A nanobody against the DjlA N-terminal domain

The surface this nanobody covers is mostly helical, with exposed hydrophobic side chains, arginines among them and a short loop alongside. It belongs to a Burkholderia protein annotated as containing a co-chaperone DjlA N-terminal domain. Every structure and binding outcome here is a computational prediction, and none comes from an assay.

Target sequence: MRSYPQNSPQAAARIVALMLVADGHVDRREEQVIEALDVYGQLGLDAAQFARIMKDLHEDRQTSHFHATSHLGATTVNMLTHEIDAPILRRKVLQLCFAVIAADGFLADGEIETIRLILNAWAPSST

Starting nanobody: QVKLEESGGGLVQAGGSLRLSCAASERTLSDDTVAWFRQAPGAEREFVAVILGDGGDTYYADSVKGRFTISRDNAKVTVYLQMNNLKREDTAVYFCAVFGYDLNDPNNDLEVYWGQGTQVTVSS

Numbering runs sequentially along each chain, with no antibody numbering scheme. At the start, the nanobody's CDR2 loop lies against the target's Arg91, Gln95 and Phe98, its CDR3 meets the helix running from Ile112 to Asn120, and its framework covers the loop around Phe106. All replacements are in the binder, and each trial is made from and compared with the best design so far, called the parent.

Trial 1. Binder Thr33, in CDR1, rests on the target's Leu119, and Tyr59, in CDR2, lies against its Gln95 and Phe98. Swap in T33V+Y59S and the nanobody is predicted to bind much like the parent, which stays. Ser59 makes no lasting contact, while Val33 touches both Phe98 and Leu119. Either the tyrosine is dispensable or the more hydrophobic valine makes up for it.

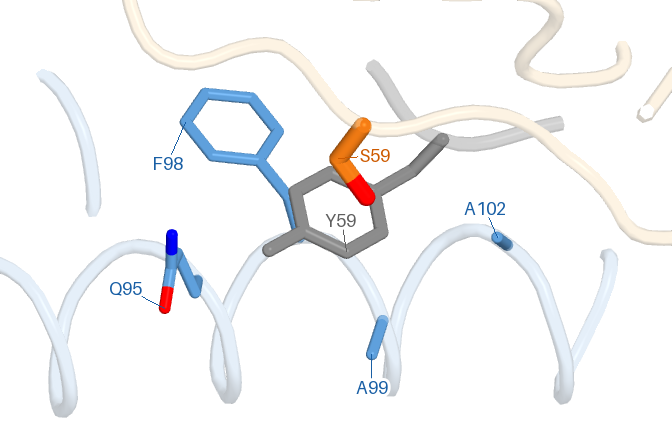
Y59S beside the target's Gln95 and Phe98, with the old side chain gray, the new one orange and target residues blue. The close-ups each come from a single predicted structure, whose polar contacts are dashed; a bond that most other predictions lack is treated as absent in the text.

Trial 2. Y59L+F99L changes that tyrosine again, along with CDR3's Phe99, which sits on the target's Ile115, Arg116 and Leu119. Binding-wise, the variant is predicted to be severely impaired, and it is dropped. No reliable binding arrangement emerges. Since position 59 has already tolerated serine, suspicion falls on losing the broad aromatic ring at 99, though neither change is tested alone.

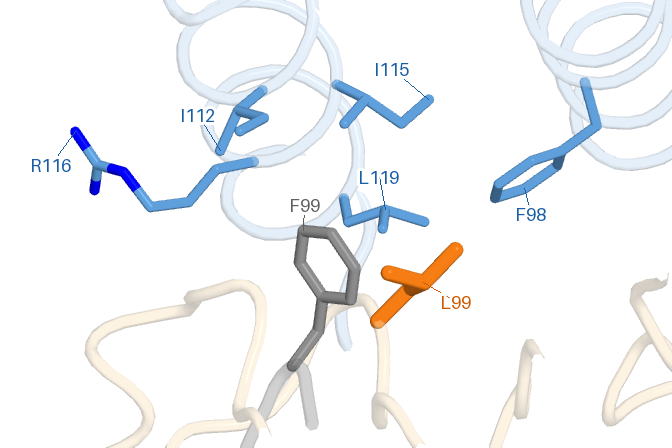
F99L with the target's Ile115, Arg116 and Leu119.

Trial 3. D57W+V112E replaces CDR2's Asp57, salt-bridged to the target's Arg91, and CDR3's Val112, which nestles against its Ile112 and Arg116. The modelled complex binds far less tightly than the parent's, so the parent stays. The variant cannot be placed with confidence. Tryptophan cannot form the salt bridge, and glutamate brings charge to a partly hydrophobic spot, so either could be responsible.

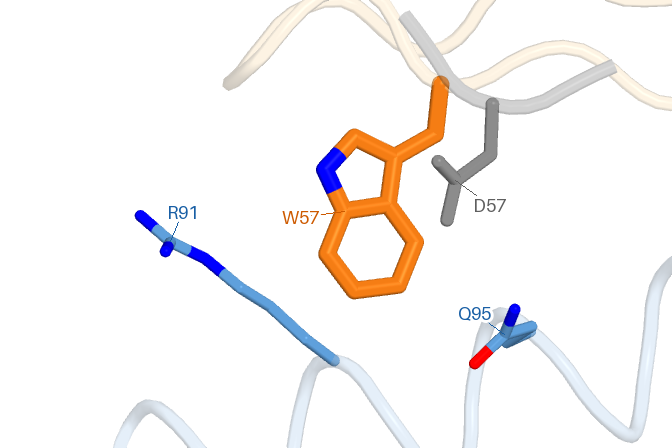
D57W near the target's Arg91 and Gln95.

Trial 4. D57L+L110A pairs another change to that salt-bridging aspartate with one at CDR3's Leu110, whose side chain covers the target's Leu119 and Asn120 while its backbone hydrogen-bonds to Arg116 and Asn120. Here the pair sharply lowers predicted binding and is discarded. Leu57 finds no steady partner, and Ala110 only grazes Arg116. Losing a grip in both loops at once probably accounts for the drop.

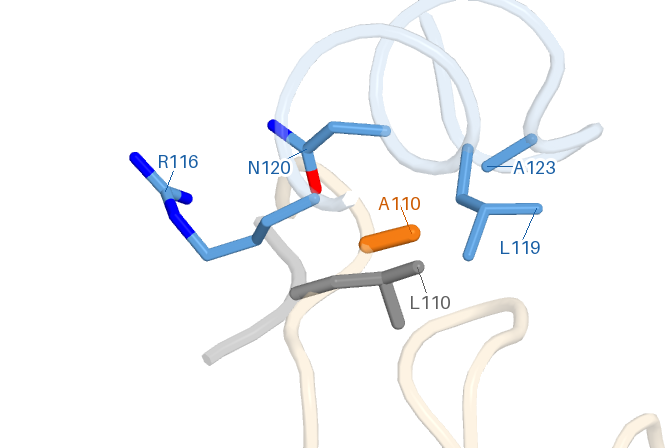
L110A facing the target's Arg116, Leu119 and Asn120.

Trial 5. F99Y+D109E adds a hydroxyl to the ring on the target's Ile115, Arg116 and Leu119, and lengthens binder Asp109, which hydrogen-bonds to the target's Asn120. In the presence of both, computed binding appears essentially unaffected, and the parent is kept. Tyr99 preserves the packing and adds a hydrogen bond to the backbone of the target's Ile112, while Glu109 merely brushes Arg116 and Asn120. The gain and loss may cancel, or both may be minor.

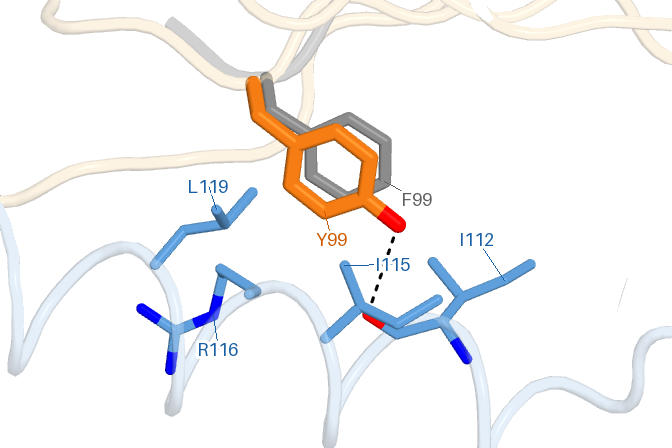
F99Y among the target's Ile112, Ile115, Arg116 and Leu119.

Trial 6. In CDR3, Asn108 only skims the target's Asn120 and Ser126, and Glu111 skims its Arg116. Swap in N108I+E111L and the nanobody ends up a much weaker predicted binder, so neither is kept. There is no trustworthy model of the complex, and such light contacts do not explain the loss. These polar residues may help shape the loop.

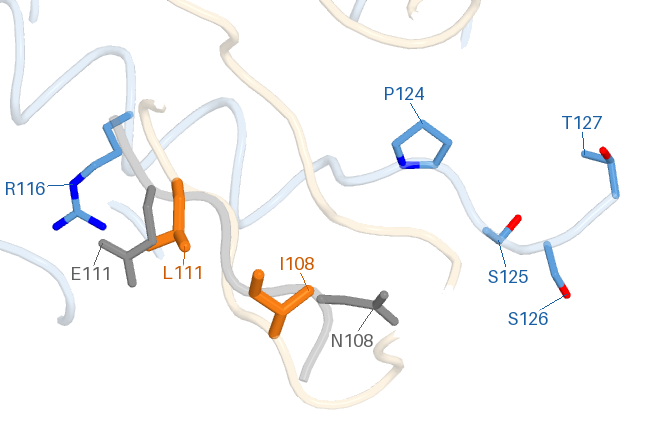
N108I+E111L near the target's Arg116 and Ser126.

Trial 7. L52K+D109Y alters CDR2's Leu52, which leans on the target's Phe98, and the binder aspartate bonded to the target's Asn120. Binding-wise, this variant is computed to be badly impaired and is set aside. It settles into no dependable position. Lysine plausibly suits the site poorly, putting a positive charge beside a hydrophobic ring and near the target's Arg91, but the tyrosine may contribute too.

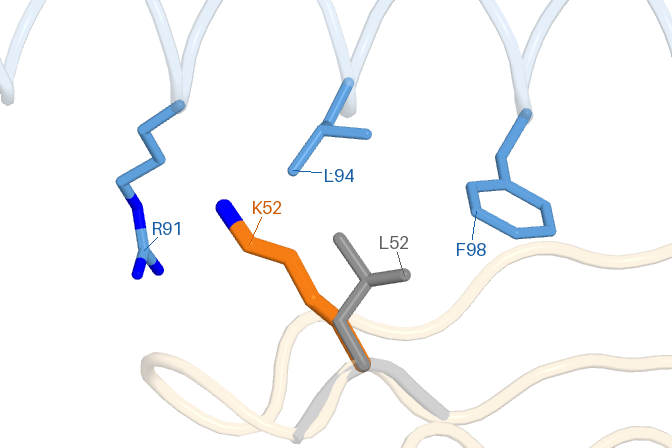
L52K, with the variant overlaid on the parent's pose, near the target's Arg91, Leu94 and Phe98.

Trial 8. F99W+P106L enlarges the ring on the target's Ile115, Arg116 and Leu119, and replaces CDR3's Pro106, which has no regular contact with the target. The resulting complex is predicted to bind more tightly, and the variant becomes the parent. Trp99 keeps the old contacts, extends to the target's Phe98 and Ile112, and hydrogen-bonds to the Ile112 backbone. An indole offers both a wide hydrophobic face and a hydrogen-bond donor, making it the likelier source of the gain. Leu106 stays off the target, although it could influence the loop's shape.

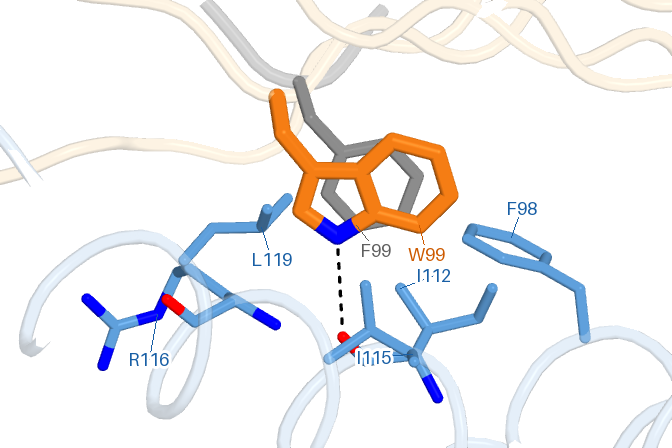
F99W among the target's Phe98, Ile112, Ile115, Arg116 and Leu119.

Trial 9. E111Y+V112P changes the glutamate that skims the target's Arg116 and the valine set against its Ile112 and Arg116. Here the replacements greatly lower predicted binding, and the parent stays. Tyr111 still only skims Arg116, and Pro112 hardly reaches the target's Ile112. Binder Phe37 and Trp99 also lose hold of that isoleucine, including the tryptophan's hydrogen bond. Proline's constrained backbone may distort the base of CDR3 and unseat its neighbors.

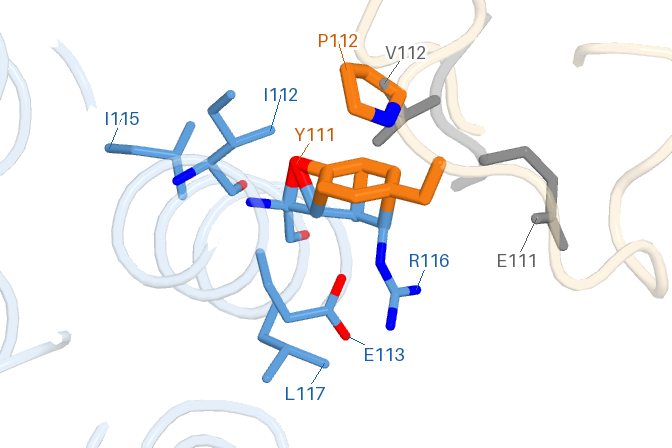
E111Y+V112P, with the parent overlaid on the new pose, near the target's Ile112 and Arg116.

Trial 10. D109N+L110Y neutralizes binder Asp109, which in this parent just brushes the target's Asn120, and puts a ring in place of the leucine on the target's Leu119 and Asn120. With both present, predicted binding appears enhanced, and this variant is the new parent. Tyr110 retains the backbone hydrogen bonds to Arg116 and Asn120 and stretches the packing to Ala123, while Asn109 remains peripheral. Binder Phe47, Leu52 and Asp54 also gain contacts, though Phe37 loses one. Fuller coverage of the helix is a plausible explanation, but the two replacements are not separated.

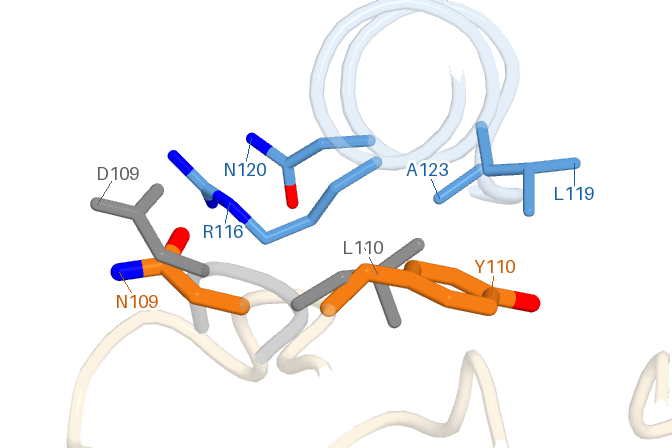
L110Y+D109N beside the target's Arg116, Leu119, Asn120 and Ala123.

Trial 11. Trp99 now spans the target's Phe98, Leu107 and the helix from Ile112 to Leu119, and Tyr110 continues the coverage to Ala123. Swap in W99F+Y110L, restoring both starting residues, and the nanobody is predicted to be a far weaker binder, so the parent stays. Packing shrinks to its original extent, Trp99's hydrogen bond disappears, and binder Phe47 loses its backbone bond to the target's Gly105. Because Leu106 and Asn109 are still present, the result supports the larger aromatics as a pair, without dividing the credit.

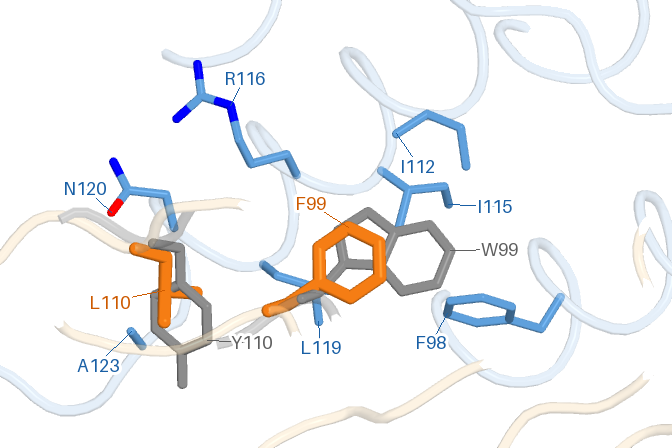
W99F+Y110L with the target's Phe98, Ile112, Arg116, Leu119 and Ala123.

Trial 12. D54H+Y59M replaces CDR2's Asp54, salt-bridged to the target's Arg91, and Tyr59, which lies over its Gln95, Phe98 and Ala99. Binding-wise, the variant is predicted to be heavily impaired and is not kept. Met59 touches the same residues the tyrosine did, but His54 scarcely meets Arg91. The missing charge pair is the likelier cause, although binder Phe47 and Trp99 also give up some packing.

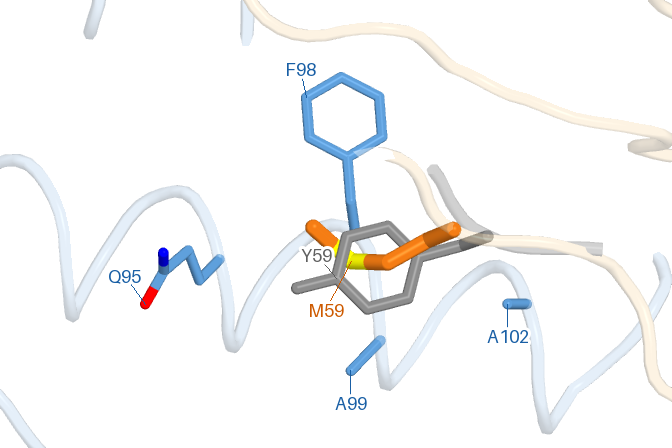
Y59M against the target's Gln95, Phe98 and Ala99.

Trial 13. W99V+V112Y shrinks the tryptophan lying across the target's hydrophobic patch and enlarges the valine on its Ile112 and Arg116. The complex is expected to bind much less tightly than the parent's, and the variant is dropped. No convincing docked structure results. Valine is probably too short to fill the tryptophan's place, and tyrosine may be too bulky at 112.

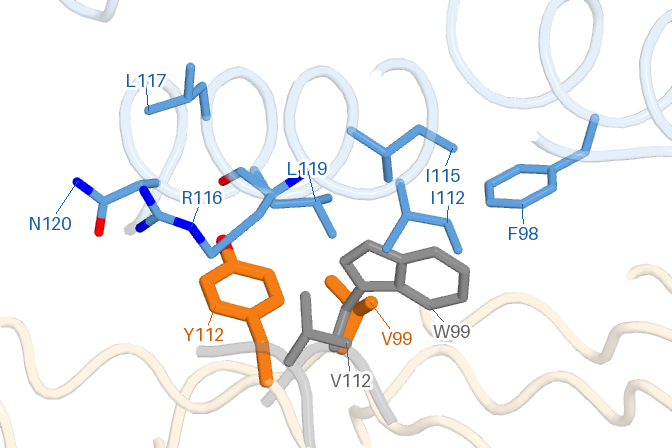
W99V+V112Y, overlaid on the parent's pose, near the target's Phe98, Ile112, Arg116 and Leu119.

Trial 14. N108Y+Y110G changes the asparagine that skims the target's Asn120 and Ser126, and removes the side chain covering its Leu119, Asn120 and Ala123. Here the pair lowers predicted binding, plainly though not drastically, and the parent stays. Tyr108 makes no persistent contact. Gly110 keeps the backbone hydrogen bonds but none of the packing, which suggests that this position contributes through both backbone and side chain.

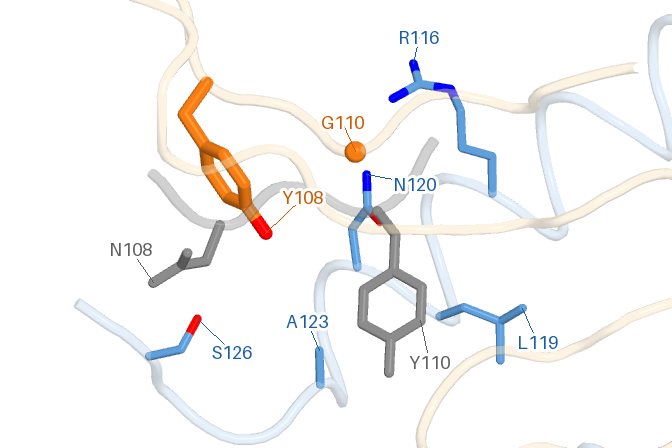
Y110G+N108Y near the target's Arg116, Leu119, Asn120, Ala123 and Ser126.

Trial 15. L52E+Y110G removes the same tyrosine and puts an acid in place of the leucine on the target's Gln95 and Phe98. In the presence of these replacements, computed binding appears greatly diminished, and neither is kept. The variant has no well-defined placement. Gly110 did less harm with a different partner in trial 14, so Glu52 probably adds to the damage. Together with the earlier lysine, it suggests that charge of either sign sits badly against Phe98.

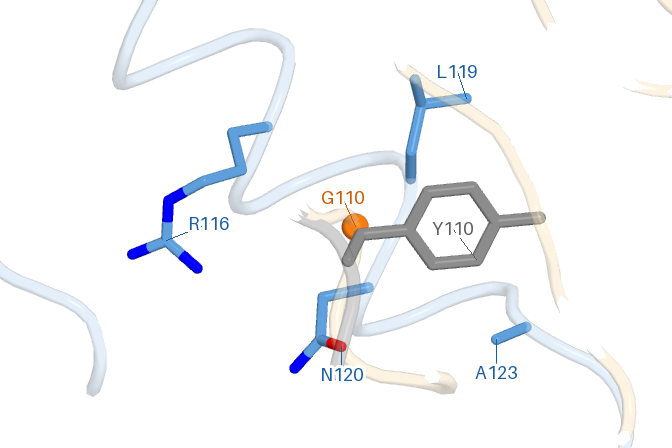
Y110G, overlaid on the parent's pose, facing the target's Arg116, Leu119, Asn120 and Ala123.

Trial 16. Neither CDR2's Gly55 nor CDR3's Tyr101 touches the target consistently. Swap in G55D+Y101R and predicted binding ends up about level with the parent, which is retained. Asp55 forms a salt bridge with the target's Arg91, and Arg101 hydrogen-bonds to the backbone of its Pro124. Meanwhile, binder Leu52, Asp54 and Trp99 each lose some packing. That may offset the new bonds, which could also be worth little at the water-exposed rim.

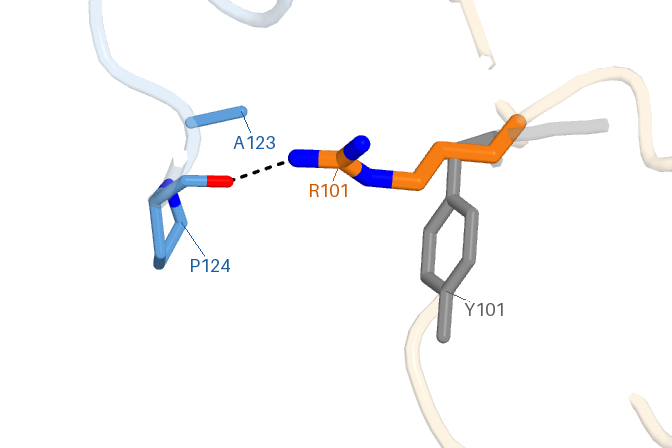
Y101R beside the target's Ala123 and Pro124.

Trial 17. Y110W+V112R enlarges both the tyrosine on the target's Leu119, Asn120 and Ala123 and the valine on its Ile112 and Arg116. Binding-wise, the variant is predicted to be strongly impaired, and the parent stands. No credible bound arrangement is found. An arginine at 112 could crowd and repel the target's Arg116, so this says little about tryptophan at 110 on its own.

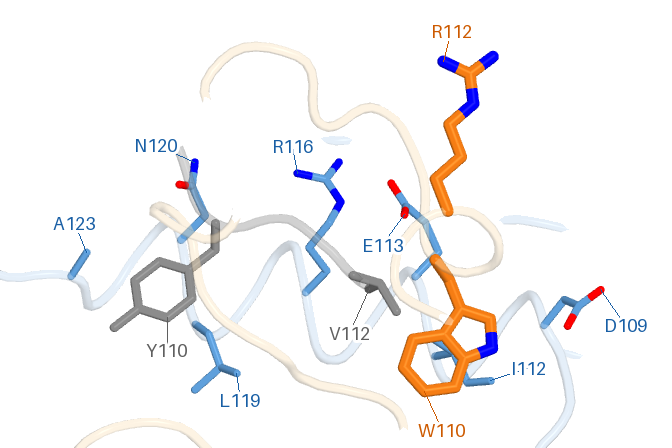
Y110W+V112R, overlaid on the parent's pose, near the target's Ile112, Arg116, Leu119 and Asn120.

The best design overall is the one from trial 10, carrying F99W+P106L+D109N+L110Y. It is predicted to bind far better than the starting nanobody, although confidence in its modelled interface is only moderate.

Final sequence: QVKLEESGGGLVQAGGSLRLSCAASERTLSDDTVAWFRQAPGAEREFVAVILGDGGDTYYADSVKGRFTISRDNAKVTVYLQMNNLKREDTAVYFCAVWGYDLNDLNNNYEVYWGQGTQVTVSS

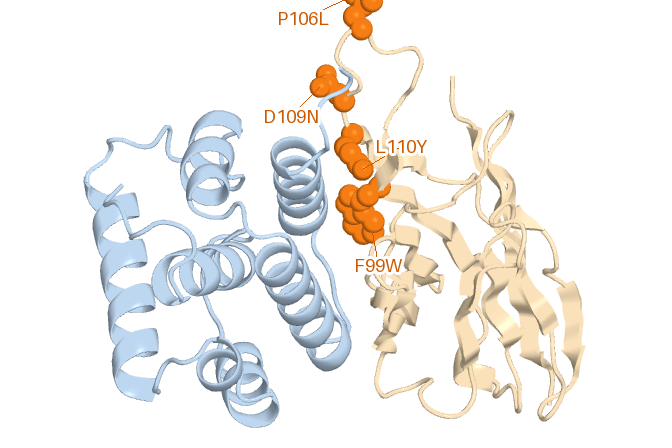
The whole final complex, with the target pale blue, the binder pale orange and the side chains that differ from the start as orange spheres.

Against this target, the predictions favor large aromatics in CDR3: tryptophan at binder position 99, bridging the target's Phe98 and the Ile112 to Leu119 stretch, and tyrosine at 110, reaching Ala123 while its backbone bonds to Arg116 and Asn120. They also favor a compact hydrophobic valine at 112, leucine at 52 against the target's Phe98, and aspartate at 54 facing its Arg91. Asp57, which ends up hydrogen-bonded to the target's Gln95, also looks worth keeping, while position 59 seems more forgiving. The framework's Phe37, Glu44, Arg45 and Phe47 hold the target's surface from Ile101 to Asp109, though no trial varies them.

The predictions disfavor aliphatic side chains at 99, very small ones at 110, charge at 52, and charge, bulk or proline at 112. Variants that trade the acids at 54, 57 or 111, or the asparagine at 108, for bulkier or more hydrophobic residues also fare poorly. Since every trial changes two positions, these preferences remain inferences, with the firmest support behind Trp99 and Tyr110 together.